Designing a minibinder against a Moraxella DUF5376 family protein

Target sequence: MNINFFYKESETFKDGVFRPIAVCDGINKNYEIFCEYISELDIEFTKNIICNINESNFSFNISSESWGCEIDGDFIKIYFLYDEENPDYTSFISLNDFKFIINAWMDFLVKEDRNGVRLSLNSP

Starting binder: GPPRVSYKIERIRIKGNIVVFELSIEADRELDRQDLKDVAAAIMAALGYEAKVAVNSEETEEGVRYVVEAFVKMSEEELRRLQ

Predicted complex (target, then binder):
């Protein structure tokens, strides 16, 4: 399964503004939701997430605008803030995958690579 | 140009101070997840609401008809007017 980072202009608004997005290219609810969460993270917030994880500070709030994000043992729980108990909008991913992908997202944002980035994952 | 769409509000449900609009959207071309969210947000803005949109990936049929949920926080006064 792959995750792609790239810059995209909205087809609906056509405002000339290219925004970084993350997209899962397989059907996997956990990573589709995770990609929506990542897409809401700007460079400063991503940096703060990485710094706190590196310091083993798991009391830090890492929720994005629309998505709650909590560390639950060796897993990250991501849930929709507007419907928190709905399993259709809940994702669990390993902490190791979270760290790998979040660091790749940070690198992508810093480089502003308009050609995009593709990550390969060995997740079920 | 922007996609041409039609929509229908299939259901409205209330959960506390959050009102959920279930939208069906028919488009003239295939929309990816982000474009679909943008379309739904634009529909809700035209109705006078600032909404957060959630896409259920299992609801896509035939590639041009979609079902999404738009979530709007409302005050108690707004809730009374809706009902």

All structures here are computer-generated, and every effect on binding is predicted from them rather than measured.

How does the starting binder respond to Val39Ala + Ala54Gln + Phe71Tyr?

Prediction: Binding is expected to strengthen, and this design becomes the current lead. On the binder's third strand, Gln54 keeps alanine's contacts with target Phe80 and Tyr89 and also reaches Trp67. Tyr71, on the fourth strand, still lies against target Phe80, Tyr82 and Asp83 but leaves Tyr89, while Ala39 in the first helix withdraws from target Thr12. Better coverage of the aromatic patch may help, though no single substitution can be credited.

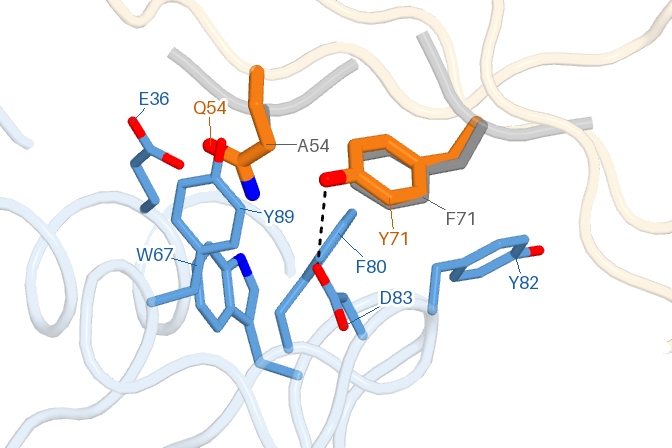
Phe71Tyr and Ala54Gln, with old side chains in gray, new ones in orange and target residues, including Trp67, Phe80 and Tyr89, in blue. Only one of the repeated predictions is pictured each time, with dashes for its possible hydrogen bonds; the discussion ignores those that don't recur across predictions.

What does Lys52Ser + Gln54His + Glu69Phe do to the current lead?

Prediction: A large predicted loss, so the substitutions are dropped. On the third strand, Lys52 forms a salt bridge with target Glu65 and lies against Phe80 and Tyr82; the short serine reaches only Tyr82, with a hydrogen bond. His54 keeps glutamine's partners, but Phe69 loses a hydrogen bond to target Tyr89. Removing lysine's charge and reach is a plausible cost.

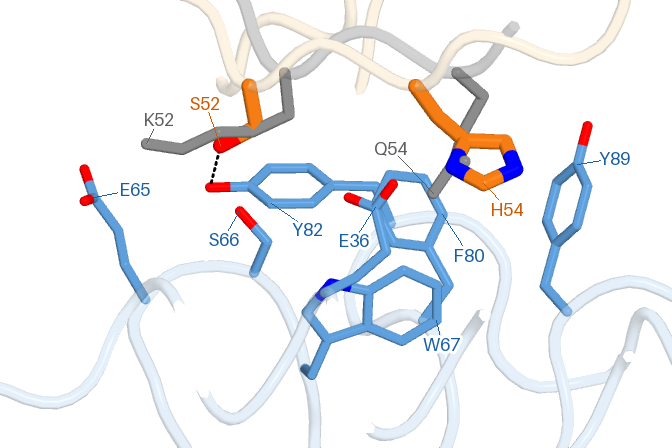
Gln54His and Lys52Ser beside target Glu65, Trp67, Phe80, Tyr82 and Tyr89.

How does Asp35Glu + Lys73Pro fare?

Prediction: It is predicted to weaken binding greatly. Asp35, in the binder's first helix, pairs with target Lys8 and hydrogen-bonds to Thr12 and the backbone of Glu11. The longer glutamate loses these bonds and sits near the like charge of Glu11, suggesting that length matters here. Pro73 still touches target Tyr82, although proline generally suits strands poorly.

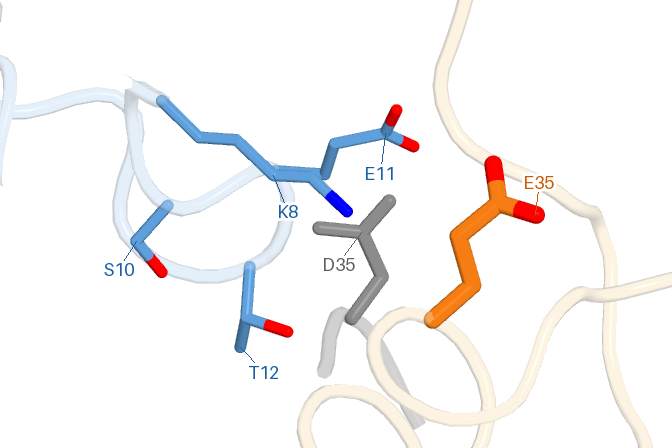
Asp35Glu with target Lys8, Ser10, Glu11 and Thr12.

What follows from Asp35Gly + Gln54Val + Asn56Ile?

Prediction: A predicted loss against the current lead. Glycine has no side chain to pair with target Lys8, Val54 no longer reaches target Trp67, and Ile56, in a binder loop, cannot make asparagine's hydrogen bond to target Tyr89. New packing elsewhere apparently fails to compensate.

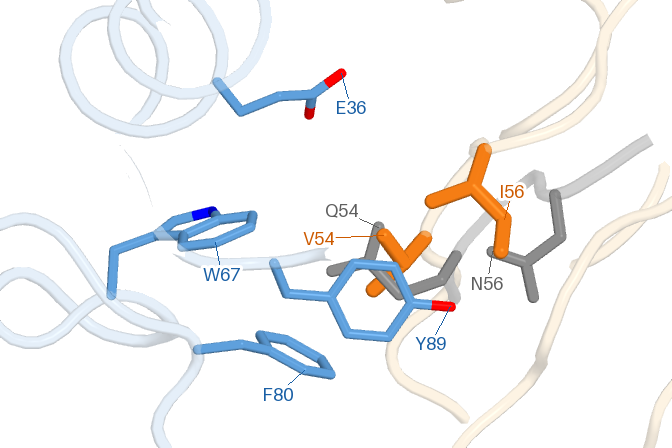
Gln54Val and Asn56Ile near target Trp67, Phe80 and Tyr89.

Does Ala39Ile + Glu50Gln change the picture?

Prediction: The pair is predicted to be harmful. Ile39 restores packing against target Thr12, and Gln50 removes a negative loop charge near target Glu65. Both look favorable, so the contacts offer little explanation, beyond binder Pro2 parting from target Lys14.

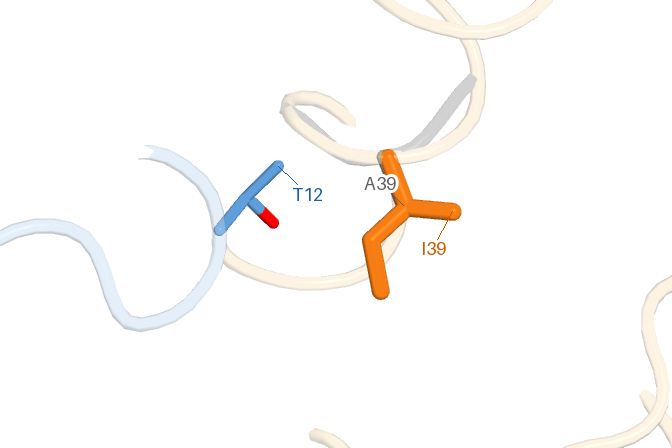
Ala39Ile next to target Thr12.

What is the effect of Ile18Tyr + Asn56Ile + Lys73Trp?

Prediction: Modelled binding falls sharply. Tyr18, on the second strand, touches target Tyr82 as isoleucine does, but Trp73 loses lysine's contact with that ring. Ile56 again gives up the bond to target Tyr89, and binder Lys52 slips off target Phe80. Extra aromatic bulk does not seem to ensure a better fit against an aromatic surface.

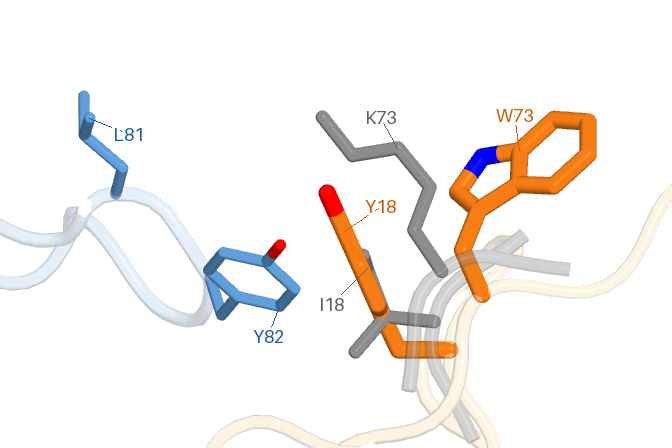
Ile18Tyr and Lys73Trp beside target Leu81 and Tyr82.

How does Asp35Glu + Glu69Asp + Tyr71Phe compare with the current lead?

Prediction: A large predicted loss, although each substitution is chemically conservative. Glu35 has no stable contact with the target, and the shorter Asp69 only grazes target Tyr89. Phe71 keeps tyrosine's partners and adds Tyr89. As in the earlier Glu35 design, losing the bonds to target Lys8, Glu11 and Thr12 is a likely contributor.

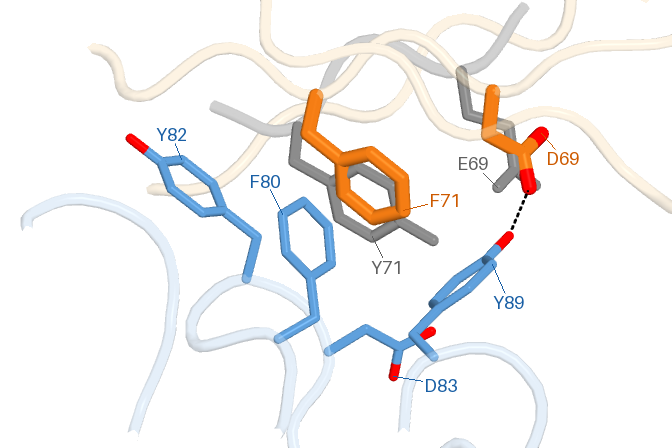
Tyr71Phe and Glu69Asp with target Phe80, Tyr82, Asp83 and Tyr89.

What happens with Gly1Glu + Pro2Ile + Asp38Asn?

Prediction: The design is predicted to bind far more weakly. At the binder's N-terminus, Glu1 makes little contact and Ile2 takes over proline's contact with target Lys14. In the first helix, Asn38 keeps the hydrogen bond to target Ser10 and the packing against Thr12 and Phe13. The altered charges may matter, but these contacts do not explain the drop.

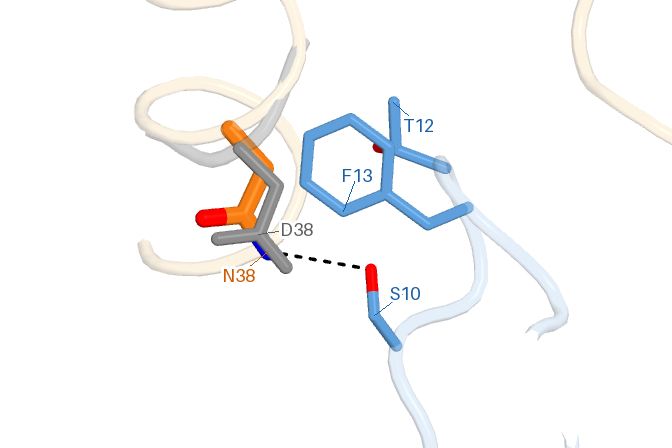
Asp38Asn with target Ser10, Thr12 and Phe13.

Is Asp32Arg + Glu69Gln helpful, harmless or harmful?

Prediction: It is predicted to be harmful. Reversing the charge at binder loop position 32 removes a salt bridge with target Lys8, which probably favors acidic neighbors. Gln69 loses the hydrogen bond to target Tyr89, and salt bridges from binder Lys15 and Arg29 to target Asp83 and Glu11, respectively, also disappear.

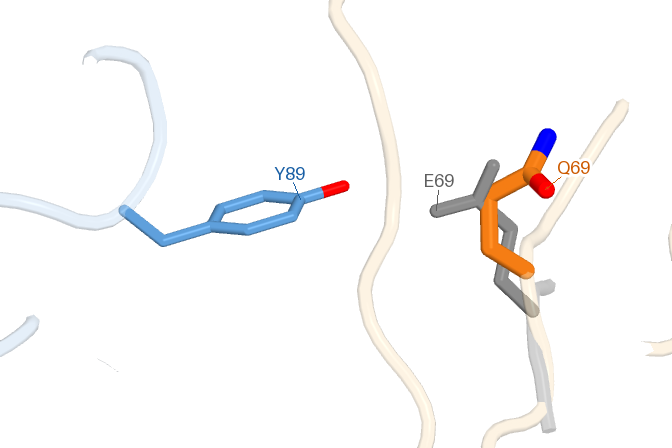
Glu69Gln beside target Tyr89.

Where does Gln54Tyr + Tyr71Leu leave the binder?

Prediction: With a large predicted loss. In the current lead, these two strand positions together cover target Trp67, Phe80, Tyr82, Asp83 and Tyr89. The altered binder cannot be placed reliably on the target, so a poor match in shape is only a guess.

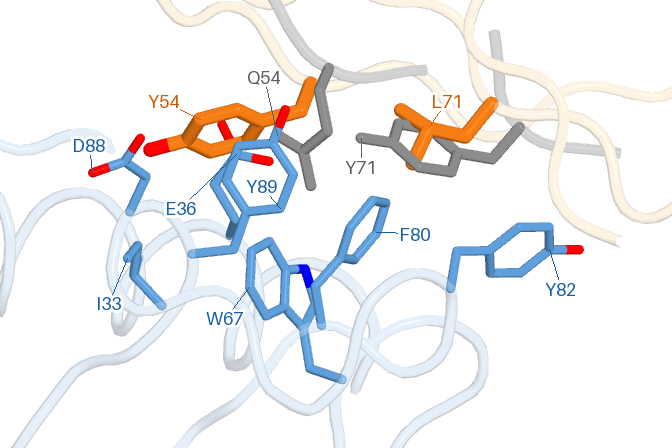
Gln54Tyr and Tyr71Leu with target Trp67, Phe80, Tyr82 and Tyr89.

What comes of Pro3Ala + Val67Thr?

Prediction: A predicted gain, making this design the current lead. Pro3, in the N-terminal loop, rests against target Thr12, whereas Ala3 forms a backbone-to-backbone hydrogen bond with target Glu11. Alanine has the amide hydrogen that proline lacks, which may allow this. Binder Pro2 also shifts from target Lys14 to Phe13, and binder Arg29 settles against Glu11. Position 67, on the fourth strand, has no lasting target contact before or after, but could contribute indirectly.

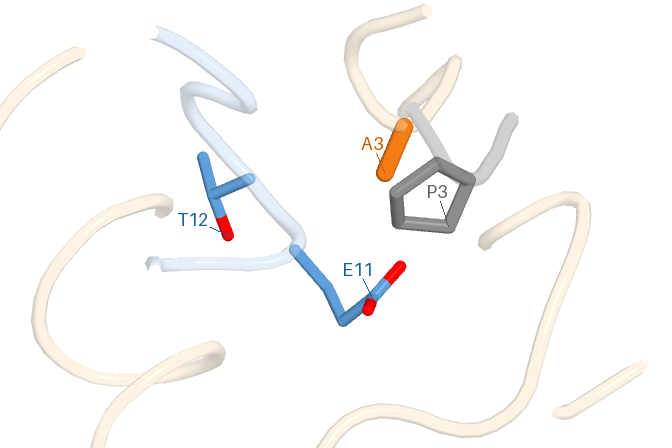
Pro3Ala beside target Glu11 and Thr12.

How does the current lead respond to Arg33Lys + Ala42Leu + Glu58Gln?

Prediction: Computed binding weakens greatly, and the design is set aside. In the first helix, Lys33 loses arginine's salt bridge with target Glu36, while Leu42 gains packing against target Phe13. Binder Pro2 leaves Phe13, and Ala3 loses its backbone bond. Loop position 58 stays off the interface. The lost contacts seem to outweigh the added ones.

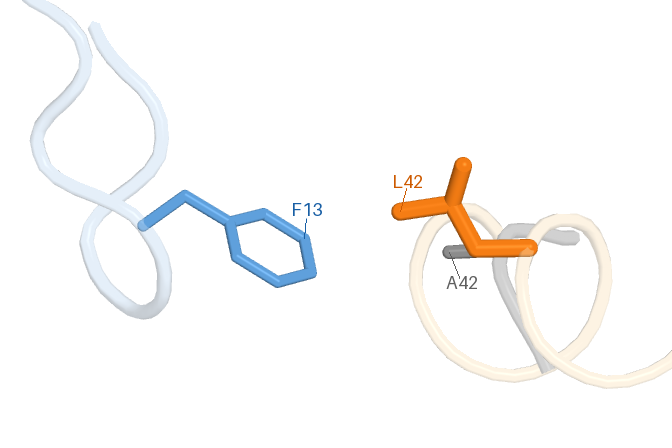
Ala42Leu next to target Phe13.

What does Asn56Lys + Gly63Pro do?

Prediction: It is predicted to be harmless but no improvement, so the current lead stays. Lys56 hydrogen-bonds to target Tyr89 just as asparagine does, and loop position 63 does not engage the target. Binder Glu69 loses its own bond to Tyr89, which suggests that this bond is dispensable.

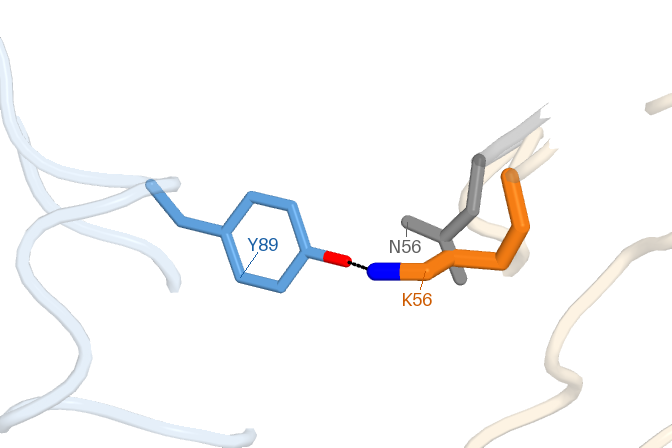
Asn56Lys beside target Tyr89.

How does Ala3Val + Gln34Glu + Gln54Ala turn out?

Prediction: It is predicted to weaken binding. Val3 keeps the backbone bond to target Glu11 and adds packing, and Glu34 in the first helix still touches target Ile21. Ala54 contacts target Phe80 and Tyr89, as Gln54 does in the current lead. Binder Pro2 and Arg29 lose their packing against target Phe13 and Glu11, but no clear cause emerges.

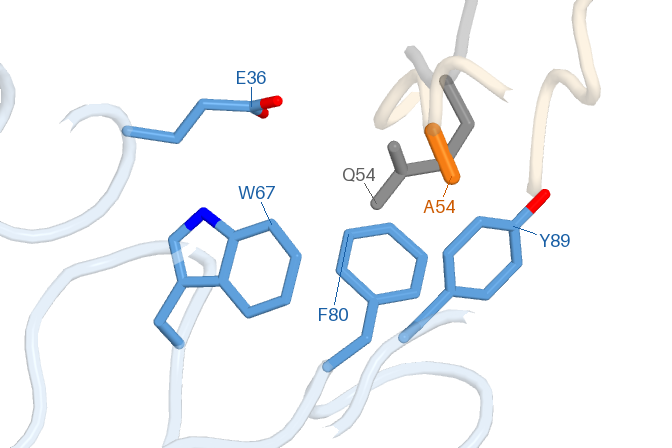
Gln54Ala near target Trp67, Phe80 and Tyr89.

What is expected of Ala46Asn + Glu50Lys?

Prediction: Essentially no change in predicted binding, and neither substitution is kept. Position 46, in the first helix, has no regular target partner either way. Lys50 could in principle pair with target Glu65 but only brushes it, perhaps too loosely to matter.

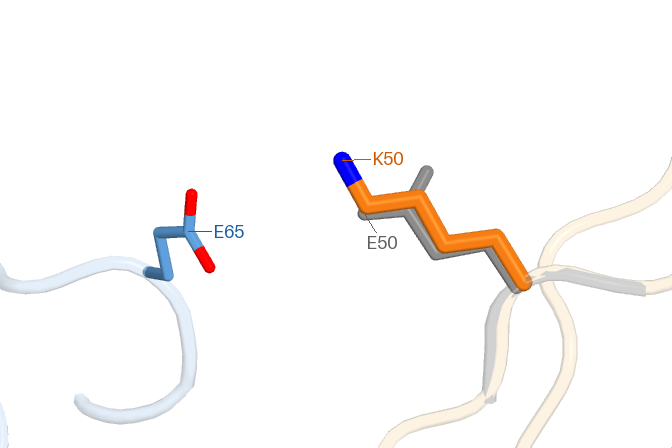
Glu50Lys near target Glu65.

How does Gln54Val + Asn56Ile + Tyr71Phe compare?

Prediction: A predicted loss. Val54 and Phe71 keep the same target partners as the residues they replace, while Ile56 forfeits the hydrogen bond to target Tyr89. Set beside the tolerated Lys56, this suggests a preference for a polar side chain at 56, although isoleucine is never tested alone.

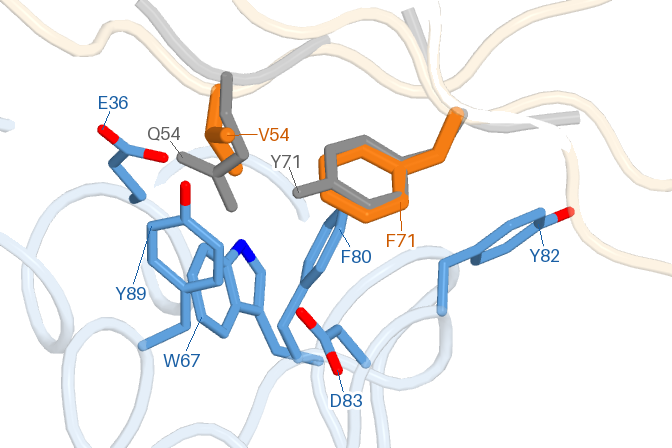
Tyr71Phe and Gln54Val with target Phe80, Tyr82, Asp83 and Tyr89.

What results from Arg33Lys + Glu59Asp?

Prediction: The pair is predicted to be very harmful. Binder loop position 59 has no stable target contact with either residue. Lys33 again fails to hold target Glu36, and the contacts of binder Pro2 and Ala3 with target Phe13 and Glu11 vanish again. Arginine's longer reach and broad guanidinium group may supply something that positive charge alone cannot.

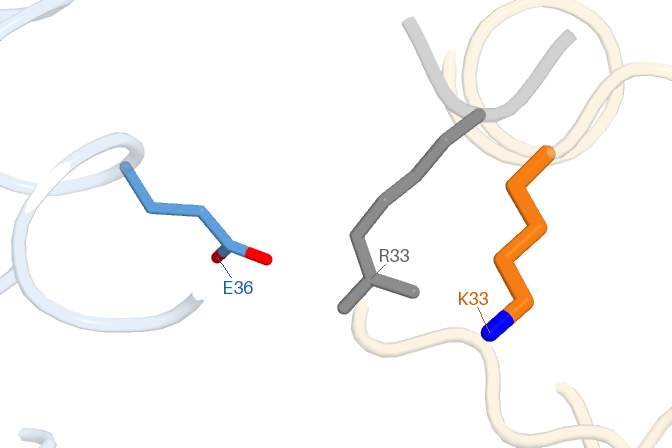
Arg33Lys beside target Glu36.

Which way does Ile18Asn + Lys73Arg + Glu78Gln move the design?

Prediction: Toward weaker predicted binding. Asn18 gains a hydrogen bond to the backbone of target Tyr82, a residue that Ile18 only skims in the current lead. Arg73 preserves the packing against Tyr82, and position 78, in the second helix, remains outside the interface. The contacts leave this loss unexplained.

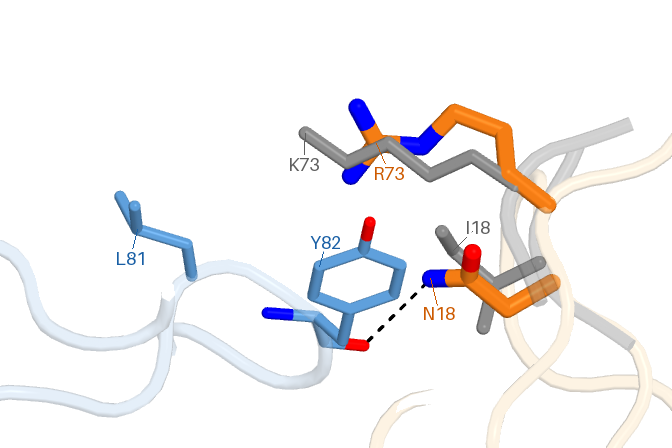
Lys73Arg and Ile18Asn with target Leu81 and Tyr82.

What does Ala3Gly + Asp38Asn bring?

Prediction: A large predicted loss. Gly3 loses the backbone bond to target Glu11, possibly through added flexibility. Asn38 loses the hydrogen bond to target Ser10 and the close packing against Thr12 and Phe13. Both designs containing Asn38 fare much worse, which points toward aspartate here, but both also alter the N-terminus.

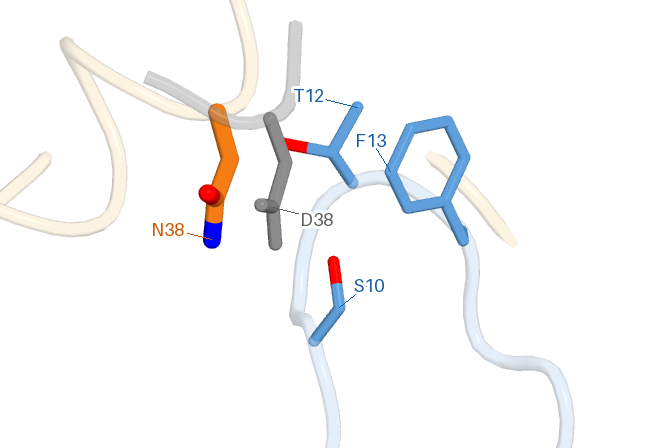
Asp38Asn near target Ser10, Thr12 and Phe13.

The best design overall carries Val39Ala + Ala54Gln + Phe71Tyr together with Pro3Ala + Val67Thr, and is predicted, with a confidently modelled interface, to bind more strongly than the starting binder.

Final binder: GPARVSYKIERIRIKGNIVVFELSIEADRELDRQDLKDAAAAIMAALGYEAKVQVNSEETEEGVRYTVEAYVKMSEEELRRLQ

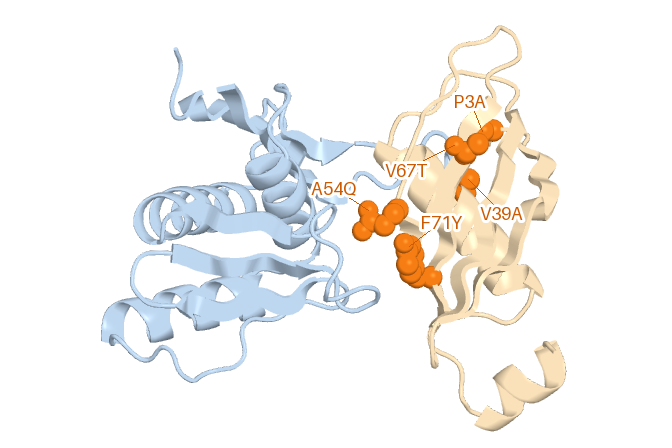
The final complex, with the target in pale blue, the binder in pale orange and side chains that differ from the start as orange spheres.

The predictions favor a binder that meets the target's Lys8 to Phe13 stretch with short acidic side chains: Asp32 and Asp35 for target Lys8, and Asp38 for target Ser10. Binder Arg29 and the backbone of Ala3 hold target Glu11, Pro2 covers target Phe13, and Arg33 and Lys37 pair with target Glu36.

At the target's aromatic patch of Phe80, Tyr82 and Tyr89, the predictions favor side chains that combine packing surface with a polar tip: binder Lys52, which also pairs with target Glu65, along with Gln54, Tyr71 and Lys73. Binder position 56 appears to need a side chain that can hydrogen-bond to Tyr89.

Since the substitutions come in groups, each preference is an inference. With that limit, the predictions argue against even the conservative Asp35Glu, Asp38Asn and Arg33Lys, against reversing the charge at 32, and against bulkier or more hydrophobic replacements around the aromatic patch. They favor keeping the existing salt bridges and hydrogen bonds over adding packing at their expense.